# Choosing substitutions for an antibody against a bacterial nucleotidyltransferase

The target is a bacterial nucleotidyltransferase, a member of a family of enzymes that transfer nucleotides; the sequence shown may be one domain of a longer protein.

Target sequence: MAARIPVDRARIAEFCRRHHIRRLALFGSVLRDDFRPDSDVDVLVEFEPGRTPGLAFFSMQDELSELLGRRVDLNTPGDLSRYFRDEVLREAENQYVAA

The site is mostly helical. Leu55, Ala56 and Phe58 offer greasy surface, while Asp62, Glu63 and Glu66 bring negative charge. Asp73 and Asn75 lie on a nearby strand, Asp79 is on a helix, and Asp40, Gly54 and Arg71 are in loops.

The binder is an antibody Fv, a heavy and a light variable domain. Residues labelled heavy or light belong to the binder; the others are the target's. Numbering runs sequentially along each chain.

Starting binder, heavy then light: VH: QVQLVQSGAEVKKPGSSVKVSCKASGYTSTSSAAHWVRQAPGQGLEWIGYIFVSTGYAEYNQKFKDKATITADESTNTAYMELSSLRSEDTAVYYCARVDGDDMYWGQGTLVTVSS VL: DIQMTQSPSTLSASVGDRVTITCSASSSVNYVHWYQQKPGKAPKLLIYTTSNLQSGVPARFSGSGSGTEFTLTISSLQPDDFATYYCHQFKRLPRTFGQGTKVEVK

Backbone model:
Amino acid sequence: MAARIPVDRARIAEFCRRHHIRRLALFGSVLRDDFRPDSDVDVLVEFEPGRTPGLAFFSMQDELSELLGRRVDLNTPGDLSRYFRDEVLREAENQYVAA
Amino acid sequence: QVQLVQSGAEVKKPGSSVKVSCKASGYTSTSSAAHWVRQAPGQGLEWIGYIFVSTGYAEYNQKFKDKATITADESTNTAYMELSSLRSEDTAVYYCARVDGDDMYWGQGTLVTVSS
Amino acid sequence: DIQMTQSPSTLSASVGDRVTITCSASSSVNYVHWYQQKPGKAPKLLIYTTSNLQSGVPARFSGSGSGTEFTLTISSLQPDDFATYYCHQFKRLPRTFGQGTKVEVK
Repeated sequence: MAARIPVDRARIAEFCRRHHIRRLALFGSVLRDDFRPDSDVDVLVEFEPGRTPGLAFFSMQDELSELLGRRVDLNTPGDLSRYFRDEVLREAENQYVAA
Repeated sequence: QVQLVQSGAEVKKPGSSVKVSCKASGYTSTSSAAHWVRQAPGQGLEWIGYIFVSTGYAEYNQKFKDKATITADESTNTAYMELSSLRSEDTAVYYCARVDGDDMYWGQGTLVTVSS
Repeated sequence: DIQMTQSPSTLSASVGDRVTITCSASSSVNYVHWYQQKPGKAPKLLIYTTSNLQSGVPARFSGSGSGTEFTLTISSLQPDDFATYYCHQFKRLPRTFGQGTKVEVK
């Protein structure tokens, strides 16, 4: 397991179904040896087509922080720097993928 | 429609404590956080922290970790913030805010005045 | 902490003027929210995620920017727009606001 935090896949799946998320993945330091106790957890989400939330996105960030017991930096692919996006999409470790 | 109602204004002496409440009505989601923000007279906005009312999970601005204690009562959909060891620089309006769907709601604010 | 610095702190303007307020972050953030606040009232969300107008906000308001530099523009100032405006980041905790820009009658 590459993630440096415990992840309850069942709770993550329920969260994703409620919020119309088709993919949720971890990336960044949480997957590496330089992850610290005070590090934020970088999370990537992709929404079902036409289901991207507006302001509710930030409520999801807070909710996911509670779920993971850690501060979450929630990102869509479009939020990622174009210089890093392809690398992040390749290296991210999926926690949920819709069927 | 969502409505956030805060407890009334308080006048307190230095060294005492105060507990501010924020009751939500018409709120359809229990999974969003209740945020606390303060504004000292003539000053800008400062984020204090948040709590999930359903679980009691809270996060704090480090600046306020020894000043504020945020709690909640799920049965009444009410968030609370207690300020301890009050000093004159704690005089401010304290706001609560919550998101429901794609809309943001604010309480009316609670003025806490600390004076001898 | 990410410091958010607004410019100008105070702006004198007349009805019909184009008003521009800037917000500079001490390190890169993804986006900002913009709030309007009138004396004695709670803040009101105007723009979320840098450029999206909140429901009920007039089209004369717009937002732009990325990275460390963000702008709120009022294309033709109306009497209802004399207020204080705040930018807000929440990429990193603690969430921080700019110090505010007061738009007042010239």

In the starting model, the heavy chain covers the acidic helix and reaches Leu55 through its third loop, CDR-H3. The light chain meets Phe58, Asp62, Arg71 and Asp73. Structures and outcomes alike are computed, not measured: a model predicts each interface and judges binding from it. Each step tests one or two substitutions on the baseline, the best design so far.

## 1. Heavy V99I with light F90M

Should I prioritize heavy V99I with light F90M when choosing which binders to make?

Result: Yes, prioritize the pair; predicted binding rises by a large margin, and this design becomes the baseline. Heavy 99 is in CDR-H3, where valine touches the target's Leu55; isoleucine touches Leu55 and Ser59. Light 90 is in CDR-L3. Methionine stays against Phe58, as phenylalanine did, and its backbone gains a hydrogen bond to Gln61. Light Thr49 also reaches Phe58, though light Leu45 leaves Leu55. The larger isoleucine probably fills the greasy surface better, but the pair shares the credit.

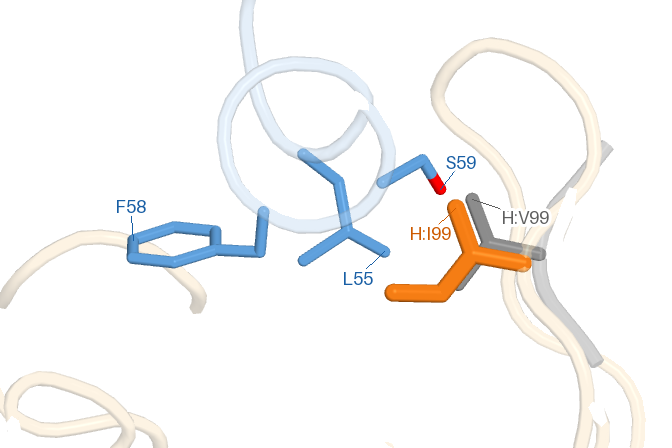
Close-up of heavy V99I, with the old side chain gray, the new one orange, and the target's Leu55, Phe58 and Ser59 blue. In every panel, a dashed line is a polar contact in that particular model; a bond that most other predictions lack is treated as absent in the text.

## 2. Light Y31A with light T49Y

Does combining light Y31A with light T49Y improve binding to the target?

Result: No, the model expects it to make binding worse, so the baseline stays. In CDR-L1, light Tyr31 rests on the target's Phe58 and Asp79 and hydrogen-bonds to Asp79. Alanine keeps no steady contact. In CDR-L2, the new light Tyr49 touches Phe57 and Phe58 and makes its own hydrogen bond to Asp79. The bond is thus replaced, yet the pair still loses, perhaps because alanine is too small to replace tyrosine's aromatic surface.

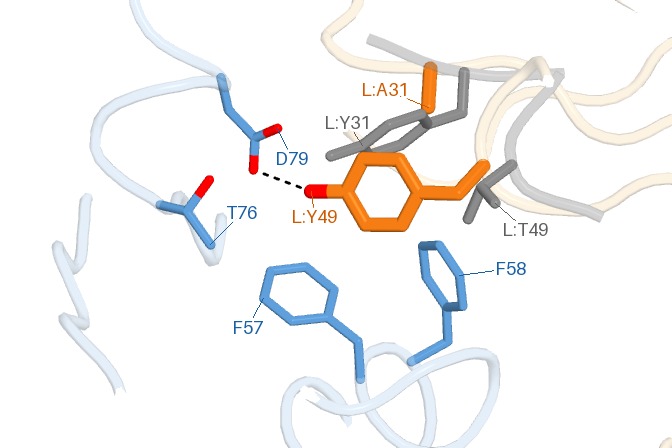
Close-up of light T49Y and light Y31A, with the target's Phe57, Phe58, Thr76 and Asp79.

## 3. Heavy Y50G with heavy D103S

Does heavy Y50G with heavy D103S leave binding unchanged?

Result: No, predicted binding goes down, and the baseline is kept. Heavy Tyr50, in CDR-H2, lies against the target's Asp62; glycine, with no side chain beyond a hydrogen, leaves that place empty. Heavy 103, in CDR-H3, only grazes Leu55 either way. Other heavy-chain contacts go too: Ala33 with Asp62, Thr55's hydrogen bond to Glu66, and Glu59's salt bridge with Arg71. The missing tyrosine is the likelier cause, though the pair doesn't prove it.

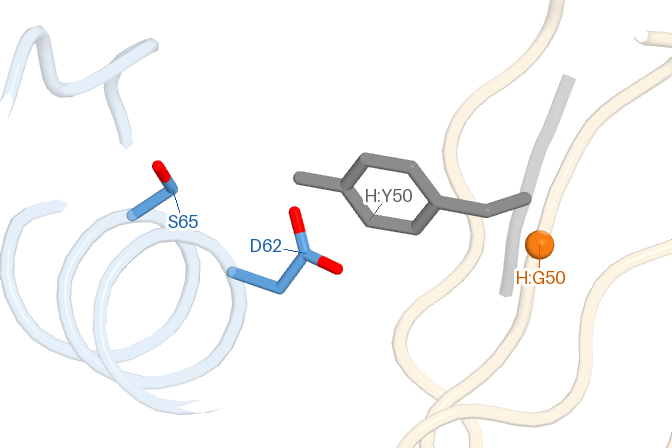
Close-up of heavy Y50G, with the target's Asp62 and Ser65.

## 4. Light N30S with light R95L

Is binding to the target worse or better with light N30S and light R95L together?

Result: Worse, and by a large margin in the prediction; the baseline stands. Light Arg95, in CDR-L3, forms a salt bridge with the target's Asp62. Leucine turns to Phe58 instead. In CDR-L1, light Asn30 touches Asp79, and serine hardly reaches it. Heavy His35, Thr55 and Glu59 also lose their polar links to Asp62, Glu66 and Arg71. A likely reason is that leucine, greasy and uncharged, can't satisfy an aspartate, but the two changes aren't separated.

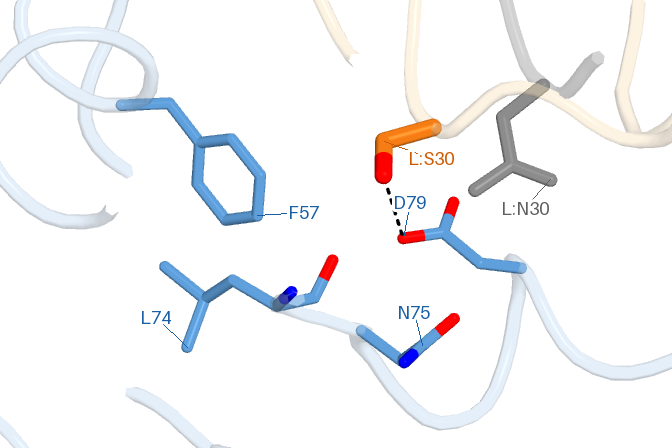
Close-up of light N30S, with the target's Phe57, Leu74, Asn75 and Asp79.

## 5. Heavy D102Y with light K91H

What is the expected binding outcome of heavy D102Y with light K91H?

Result: Probably diminished binding, so the baseline doesn't move. Heavy Asp102, in CDR-H3, hydrogen-bonds to the backbone of the target's Gly54, Leu55 and Ala56. Tyrosine bonds to Thr52 instead and leans on Pro53 and Gly54. In CDR-L3, light Lys91 gives up a salt bridge with Asp73 and a hydrogen bond to Asn75; histidine keeps only a hydrogen bond to Asp73. The whole binder also shifts on the target, so the loss can't be pinned on either substitution.

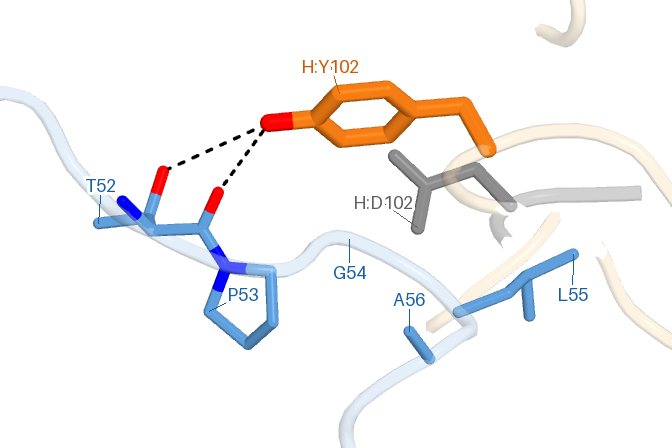
Close-up of heavy D102Y, with the target's Thr52, Pro53, Gly54, Leu55 and Ala56.

## 6. Heavy Y57F

Could you please describe how the heavy Y57F variant fares against the target compared with the baseline?

Result: It is predicted to fare about equally, and the baseline is retained. Heavy Tyr57, in CDR-H2, touches the target's Ser65, Glu66 and Gly69. Phenylalanine keeps the first two and loses Gly69, while heavy Ala33 loses Asp62. Tyrosine's hydroxyl makes no hydrogen bond to the target here, which probably explains why removing it costs little. This substitution is tested alone, so the reading is fairly clean.

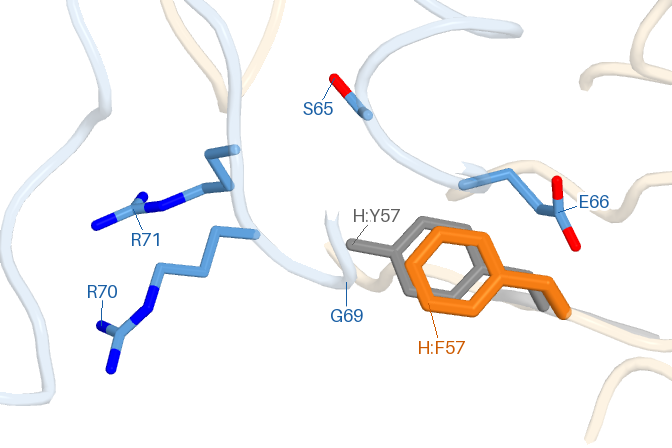
Close-up of heavy Y57F, with the target's Ser65, Glu66, Gly69, Arg70 and Arg71.

## 7. Heavy Y50F with light K91Y

Should I prioritize heavy Y50F with light K91Y when choosing which binders to make?

Result: No, deprioritize the pair; predicted binding falls and the baseline remains. Heavy Phe50 now only brushes the target's Asp62, where tyrosine sat firmly. Light Tyr91 makes just glancing contact with Gln61, Asp73 and Asn75, losing lysine's salt bridge with Asp73 and its hydrogen bond to Asn75. Tyrosine carries no positive charge to offer Asp73, a probable part of the loss, but the heavy-chain change may contribute.

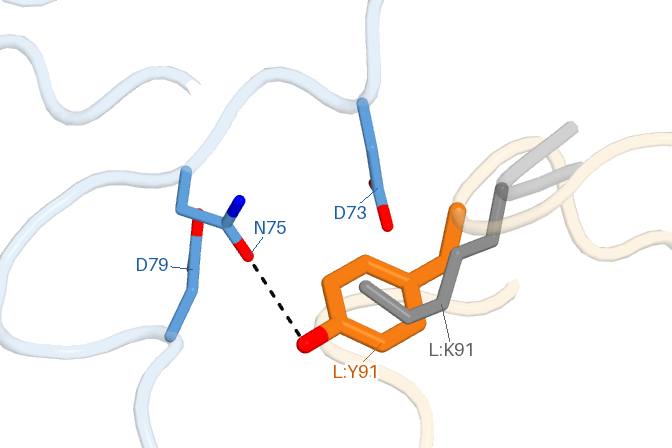
Close-up of light K91Y, with the target's Asp73, Asn75 and Asp79.

## 8. Light L93E

Does light L93E improve binding to the target?

Result: No, the model has it making binding worse, and the baseline holds. Light 93, in CDR-L3, lies against the target's Arg71. Glutamate stays there, but no salt bridge appears despite the opposite charges. Light Leu45 gains Leu55, while heavy Thr55 loses its contact and hydrogen bond with Glu66. These contacts don't fully explain the result; one possibility is that an added negative charge suits this acidic site poorly.

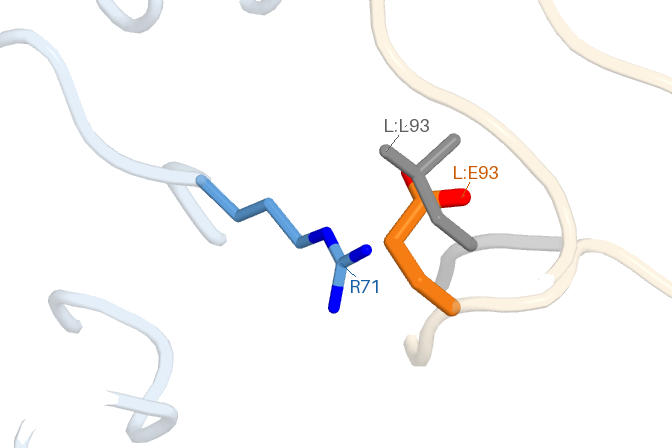
Close-up of light L93E, with the target's Arg71.

## 9. Heavy G101D with light M90F

Does heavy G101D with light M90F leave binding unchanged?

Result: No, predicted binding goes down sharply, so the baseline is untouched. In CDR-H3, the backbone of heavy Gly101 hydrogen-bonds to the backbone of the target's Ala56; with aspartate, that link is gone. Light Phe90 still covers Phe58 and keeps the backbone bond to Gln61. Elsewhere, light Thr49 leaves Phe58 and light Lys91 loses its bond to Asn75, while light Leu45 gains Leu55. The bulkier, charged aspartate probably disturbs a close backbone approach, though the effects remain combined.

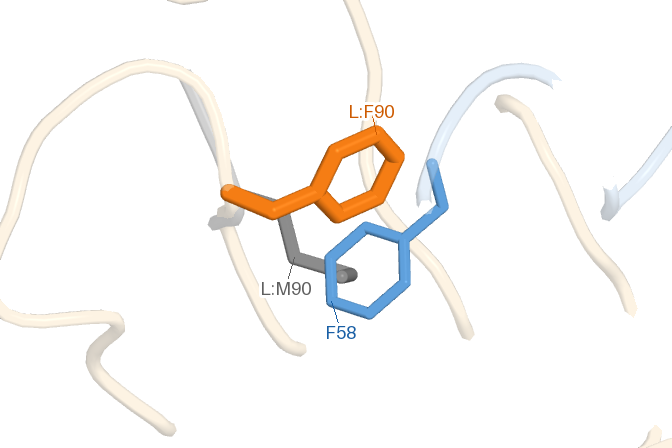
Close-up of light M90F, with the target's Phe58.

## 10. Light Y48L with light M90F

Is binding to the target worse or better with light Y48L and light M90F together?

Result: Worse, with a large predicted drop; the baseline persists. Light 48 is a framework residue beside the second light-chain loop. Leucine still touches the target's Gly54 and Leu55, as tyrosine did. Light Phe90 keeps Phe58, but here its backbone loses the bond to Gln61. Heavy Ala33 and His35 lose Asp62, and light Lys91 loses Asn75. Losing the aromatic ring at light 48 may matter, but the pairing leaves that open.

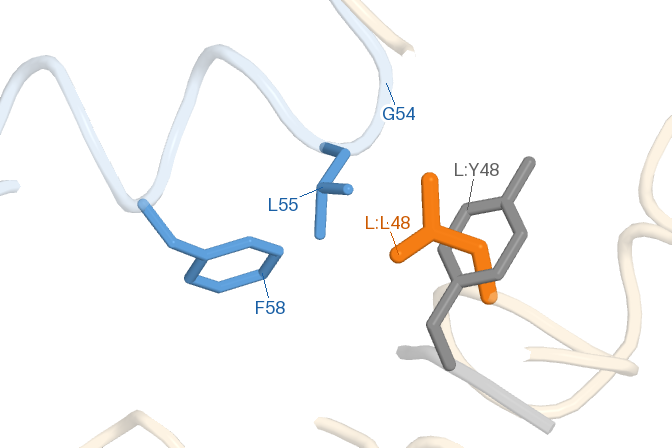
Close-up of light Y48L, with the target's Gly54, Leu55 and Phe58.

## 11. Heavy Y57R with heavy I99A

What is the expected binding outcome of heavy Y57R with heavy I99A?

Result: Probably much diminished binding, and the baseline stays put. Heavy Arg57 gains a salt bridge with the target's Glu66 and keeps Gly69, but leaves Ser65. Heavy Ala99 loses isoleucine's contact with Leu55 and only grazes Ser59. Around it, heavy Gly101 loses its backbone bond to Ala56, heavy Asp102 its bond to Gly54, and heavy Met104 its contact with Leu55. Alanine is probably too small to cover the greasy patch, a loss the new salt bridge doesn't offset.

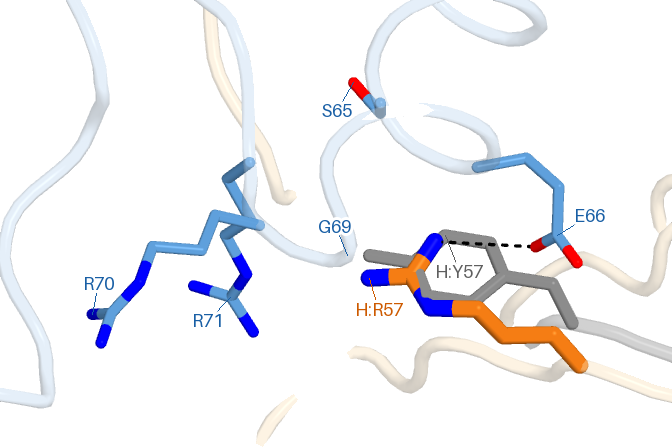
Close-up of heavy Y57R, with the target's Ser65, Glu66, Gly69, Arg70 and Arg71.

## 12. Heavy T55Y

Could you please describe how the heavy T55Y variant fares against the target compared with the baseline?

Result: It is predicted to fare worse, so the baseline carries on. Heavy Thr55, in CDR-H2, both touches and hydrogen-bonds to the target's Glu66. Tyrosine still touches Glu66 but makes no hydrogen bond, and neighbouring heavy Tyr57 loses Ser65. Tyrosine also has a hydroxyl, so its size is the likelier problem. No other substitution is present to blur this result.

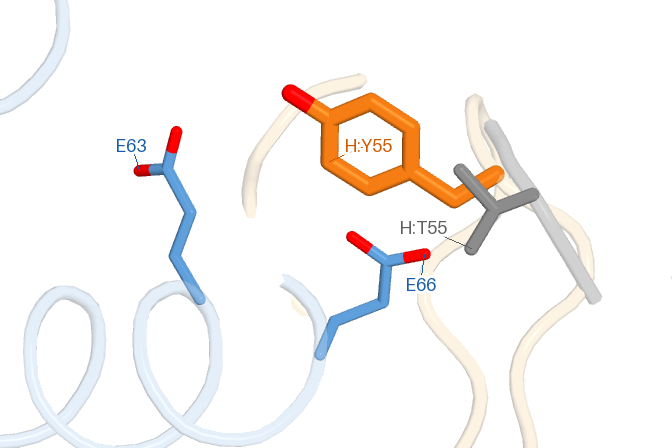
Close-up of heavy T55Y, with the target's Glu63 and Glu66.

## 13. Heavy A33P

Should I prioritize heavy A33P when choosing which binders to make?

Result: Yes, prioritize it; predicted binding rises, and the proline design becomes the baseline. Heavy 33, in CDR-H1, touches the target's Asp62 as alanine and still does as proline. Heavy His35 even loses its hydrogen bond to Asp62, so the contacts don't explain the gain. Proline is a rigid residue, and it may help hold the loop in a suitable shape, but that is only a guess.

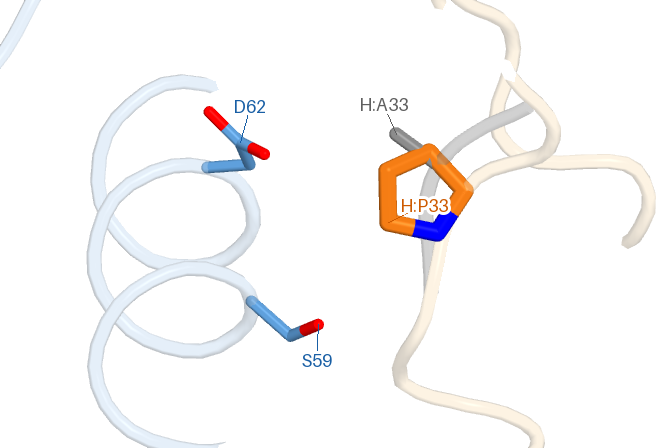
Close-up of heavy A33P, with the target's Ser59 and Asp62.

## 14. Heavy T55S with light R95Y

Does heavy T55S with light R95Y improve binding to the target?

Result: Yes, according to the model, and the pair is carried forward as the new baseline. Heavy Ser55 keeps the hydrogen bond to the target's Glu66 but gives up threonine's broader contact. Light Tyr95 trades arginine's salt bridge with Asp62 for hydrogen bonds to Gln61 and Asp62, and also rests against Asp62. Heavy Tyr50 gains a hydrogen bond to Asp62, while heavy Met104 leaves Leu55. Tyrosine's mix of aromatic surface and polar hydroxyl probably suits this spot, though serine may share the credit.

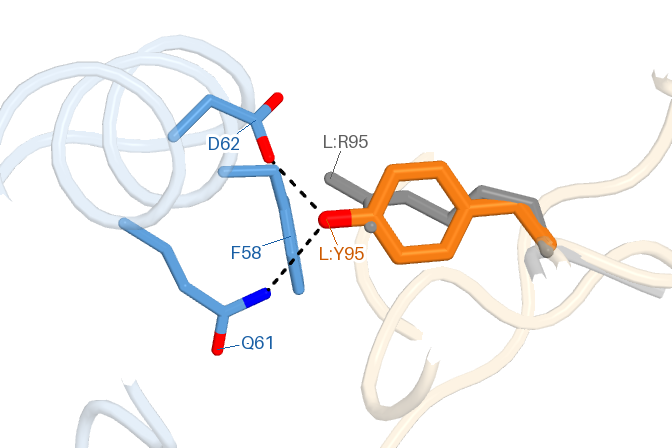
Close-up of light R95Y, with the target's Phe58, Gln61 and Asp62.

## 15. Heavy D103E with light R92K

Does heavy D103E with light R92K leave binding unchanged?

Result: Yes, predicted binding is about unchanged, and the baseline is kept. Heavy 103 only skims the target's Leu55 with either acid. Light Arg92, in CDR-L3, forms salt bridges with Asp40 and Asp73; lysine keeps the one to Asp40. Heavy Ser32 loses a hydrogen bond to Ser59. Both substitutions preserve the sign of the charge, which probably explains the small effect.

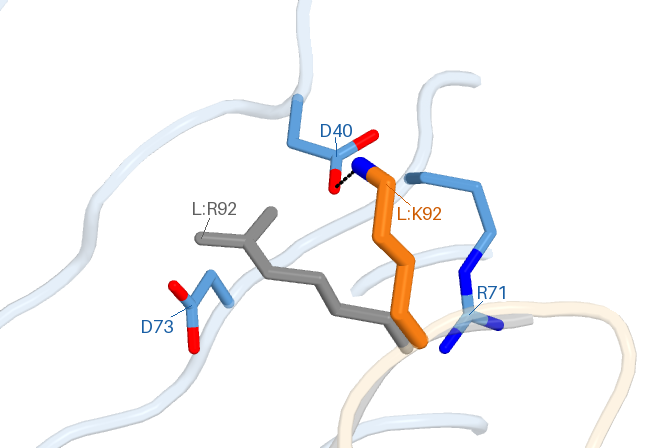
Close-up of light R92K, with the target's Asp40, Arg71 and Asp73.

## 16. Light Y48L with light K91N

Is binding to the target worse or better with light Y48L and light K91N together?

Result: Worse, again by a large predicted margin, so the baseline is retained. Light Leu48 holds on to the target's Gly54 and Leu55. Light Asn91 only grazes Gln61 and Asp73, giving up lysine's salt bridge with Asp73 and hydrogen bond to Asn75. Light Tyr95 also loses its bond to Gln61. Asparagine is shorter and uncharged, a likely reason for the lost salt bridge, but the change at light 48 may add to the damage.

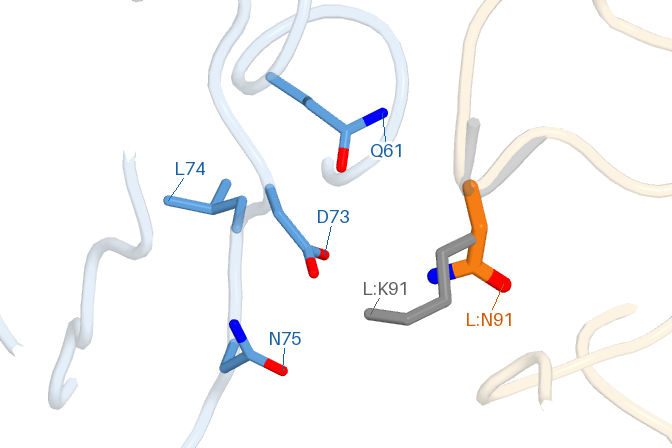
Close-up of light K91N, with the target's Gln61, Asp73, Leu74 and Asn75.

## 17. Heavy F52A with light Y48F

What is the expected binding outcome of heavy F52A with light Y48F?

Result: Probably unchanged binding, which leaves the baseline where it is. Heavy Phe52, in CDR-H2, covers the target's Asp62, Glu63 and Glu66; alanine keeps only a light touch on Glu66. Light Phe48 stays on Gly54 and Leu55, and heavy Ser32 loses Ser59. Phenylalanine preserves the aromatic ring at light 48, which may be what counts there. The lost heavy-chain contacts seem to cost little, unless one change hides the other's effect.

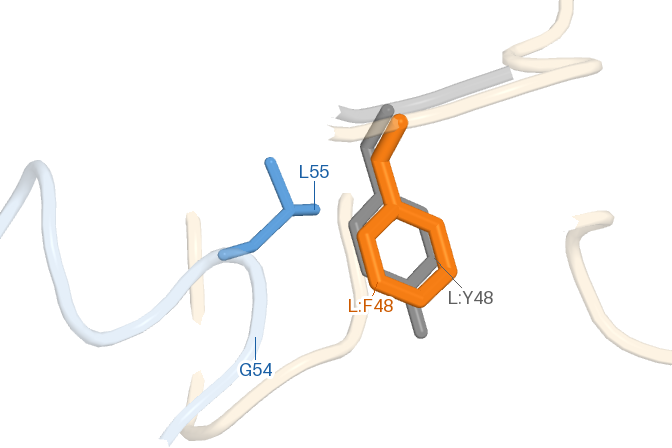
Close-up of light Y48F, with the target's Gly54 and Leu55.

## 18. Heavy S31H with light R92K

Could you please describe how the variant with heavy S31H and light R92K fares against the target compared with the baseline?

Result: It is predicted to fare about equally, so the baseline is not replaced. Heavy His31, in CDR-H1, settles against the target's Arg18 and Glu63 and hydrogen-bonds to Glu63, where serine made only passing contact. Light Lys92 keeps both salt bridges, to Asp40 and Asp73. Light Thr49 loses Phe58. The new contacts bring no predicted gain, and the contacts alone don't say why.

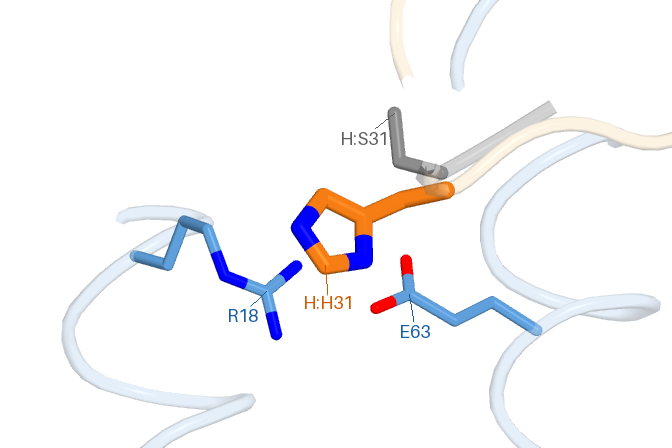
Close-up of heavy S31H, with the target's Arg18 and Glu63.

## The final design

The best design overall is the one from step 14. It differs from the start by heavy A33P, T55S and V99I and light F90M and R95Y, and its binding is predicted to be far better.

Final binder, heavy then light: VH: QVQLVQSGAEVKKPGSSVKVSCKASGYTSTSSPAHWVRQAPGQGLEWIGYIFVSSGYAEYNQKFKDKATITADESTNTAYMELSSLRSEDTAVYYCARIDGDDMYWGQGTLVTVSS VL: DIQMTQSPSTLSASVGDRVTITCSASSSVNYVHWYQQKPGKAPKLLIYTTSNLQSGVPARFSGSGSGTEFTLTISSLQPDDFATYYCHQMKRLPYTFGQGTKVEVK

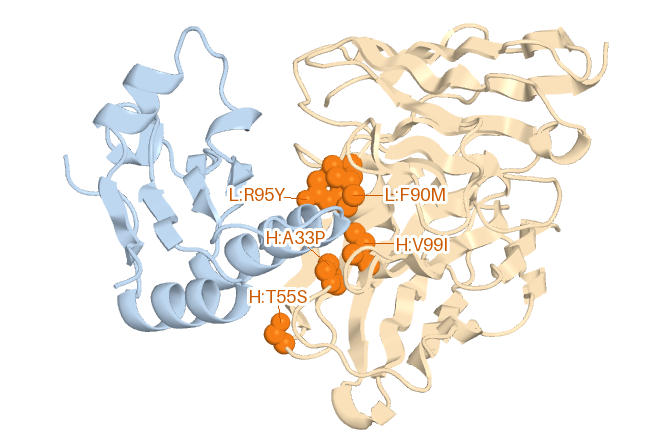
The whole final complex, with the target pale blue, the binder pale orange, and the side chains that differ from the start shown as orange spheres.

## What this target wants from a binder

The predictions favor greasy side chains of the right size around the target's Leu55 and Phe58. Isoleucine at heavy 99 and methionine at light 90 arrive together in a much better design, and the pairs that undo either one do much worse, though always with another change alongside. At light 48, an aromatic residue looks safer than leucine: both pairs with leucine fall sharply, while the pair with phenylalanine holds level.

Around Asp62, tyrosine is favored at heavy 50 and light 95. Glycine and phenylalanine at heavy 50, and leucine at light 95, all appear in losing pairs. Proline at heavy 33 helps on its own, for reasons the contacts don't show.

Near Glu66, heavy 55 wants a small hydroxyl side chain, serine or threonine; tyrosine alone is worse. Heavy 57 is more forgiving, since phenylalanine matches tyrosine.

Toward Asp73 and Asp40, positive charge is the theme. Lysine at light 91 looks worth keeping, as histidine, tyrosine and asparagine all sit in losing pairs. At light 92, arginine and lysine appear interchangeable.

In CDR-H3, it seems wise to keep heavy Gly101 and Asp102, which bond to the backbone around Leu55, and in CDR-L1 to keep light Tyr31, though each was tested only within a pair. The clearest warning is against glutamate at light 93, which lowers predicted binding by itself. A new contact is no guarantee either: the added salt bridge at heavy 57 and the added hydrogen bond at heavy 31 both come without a predicted gain.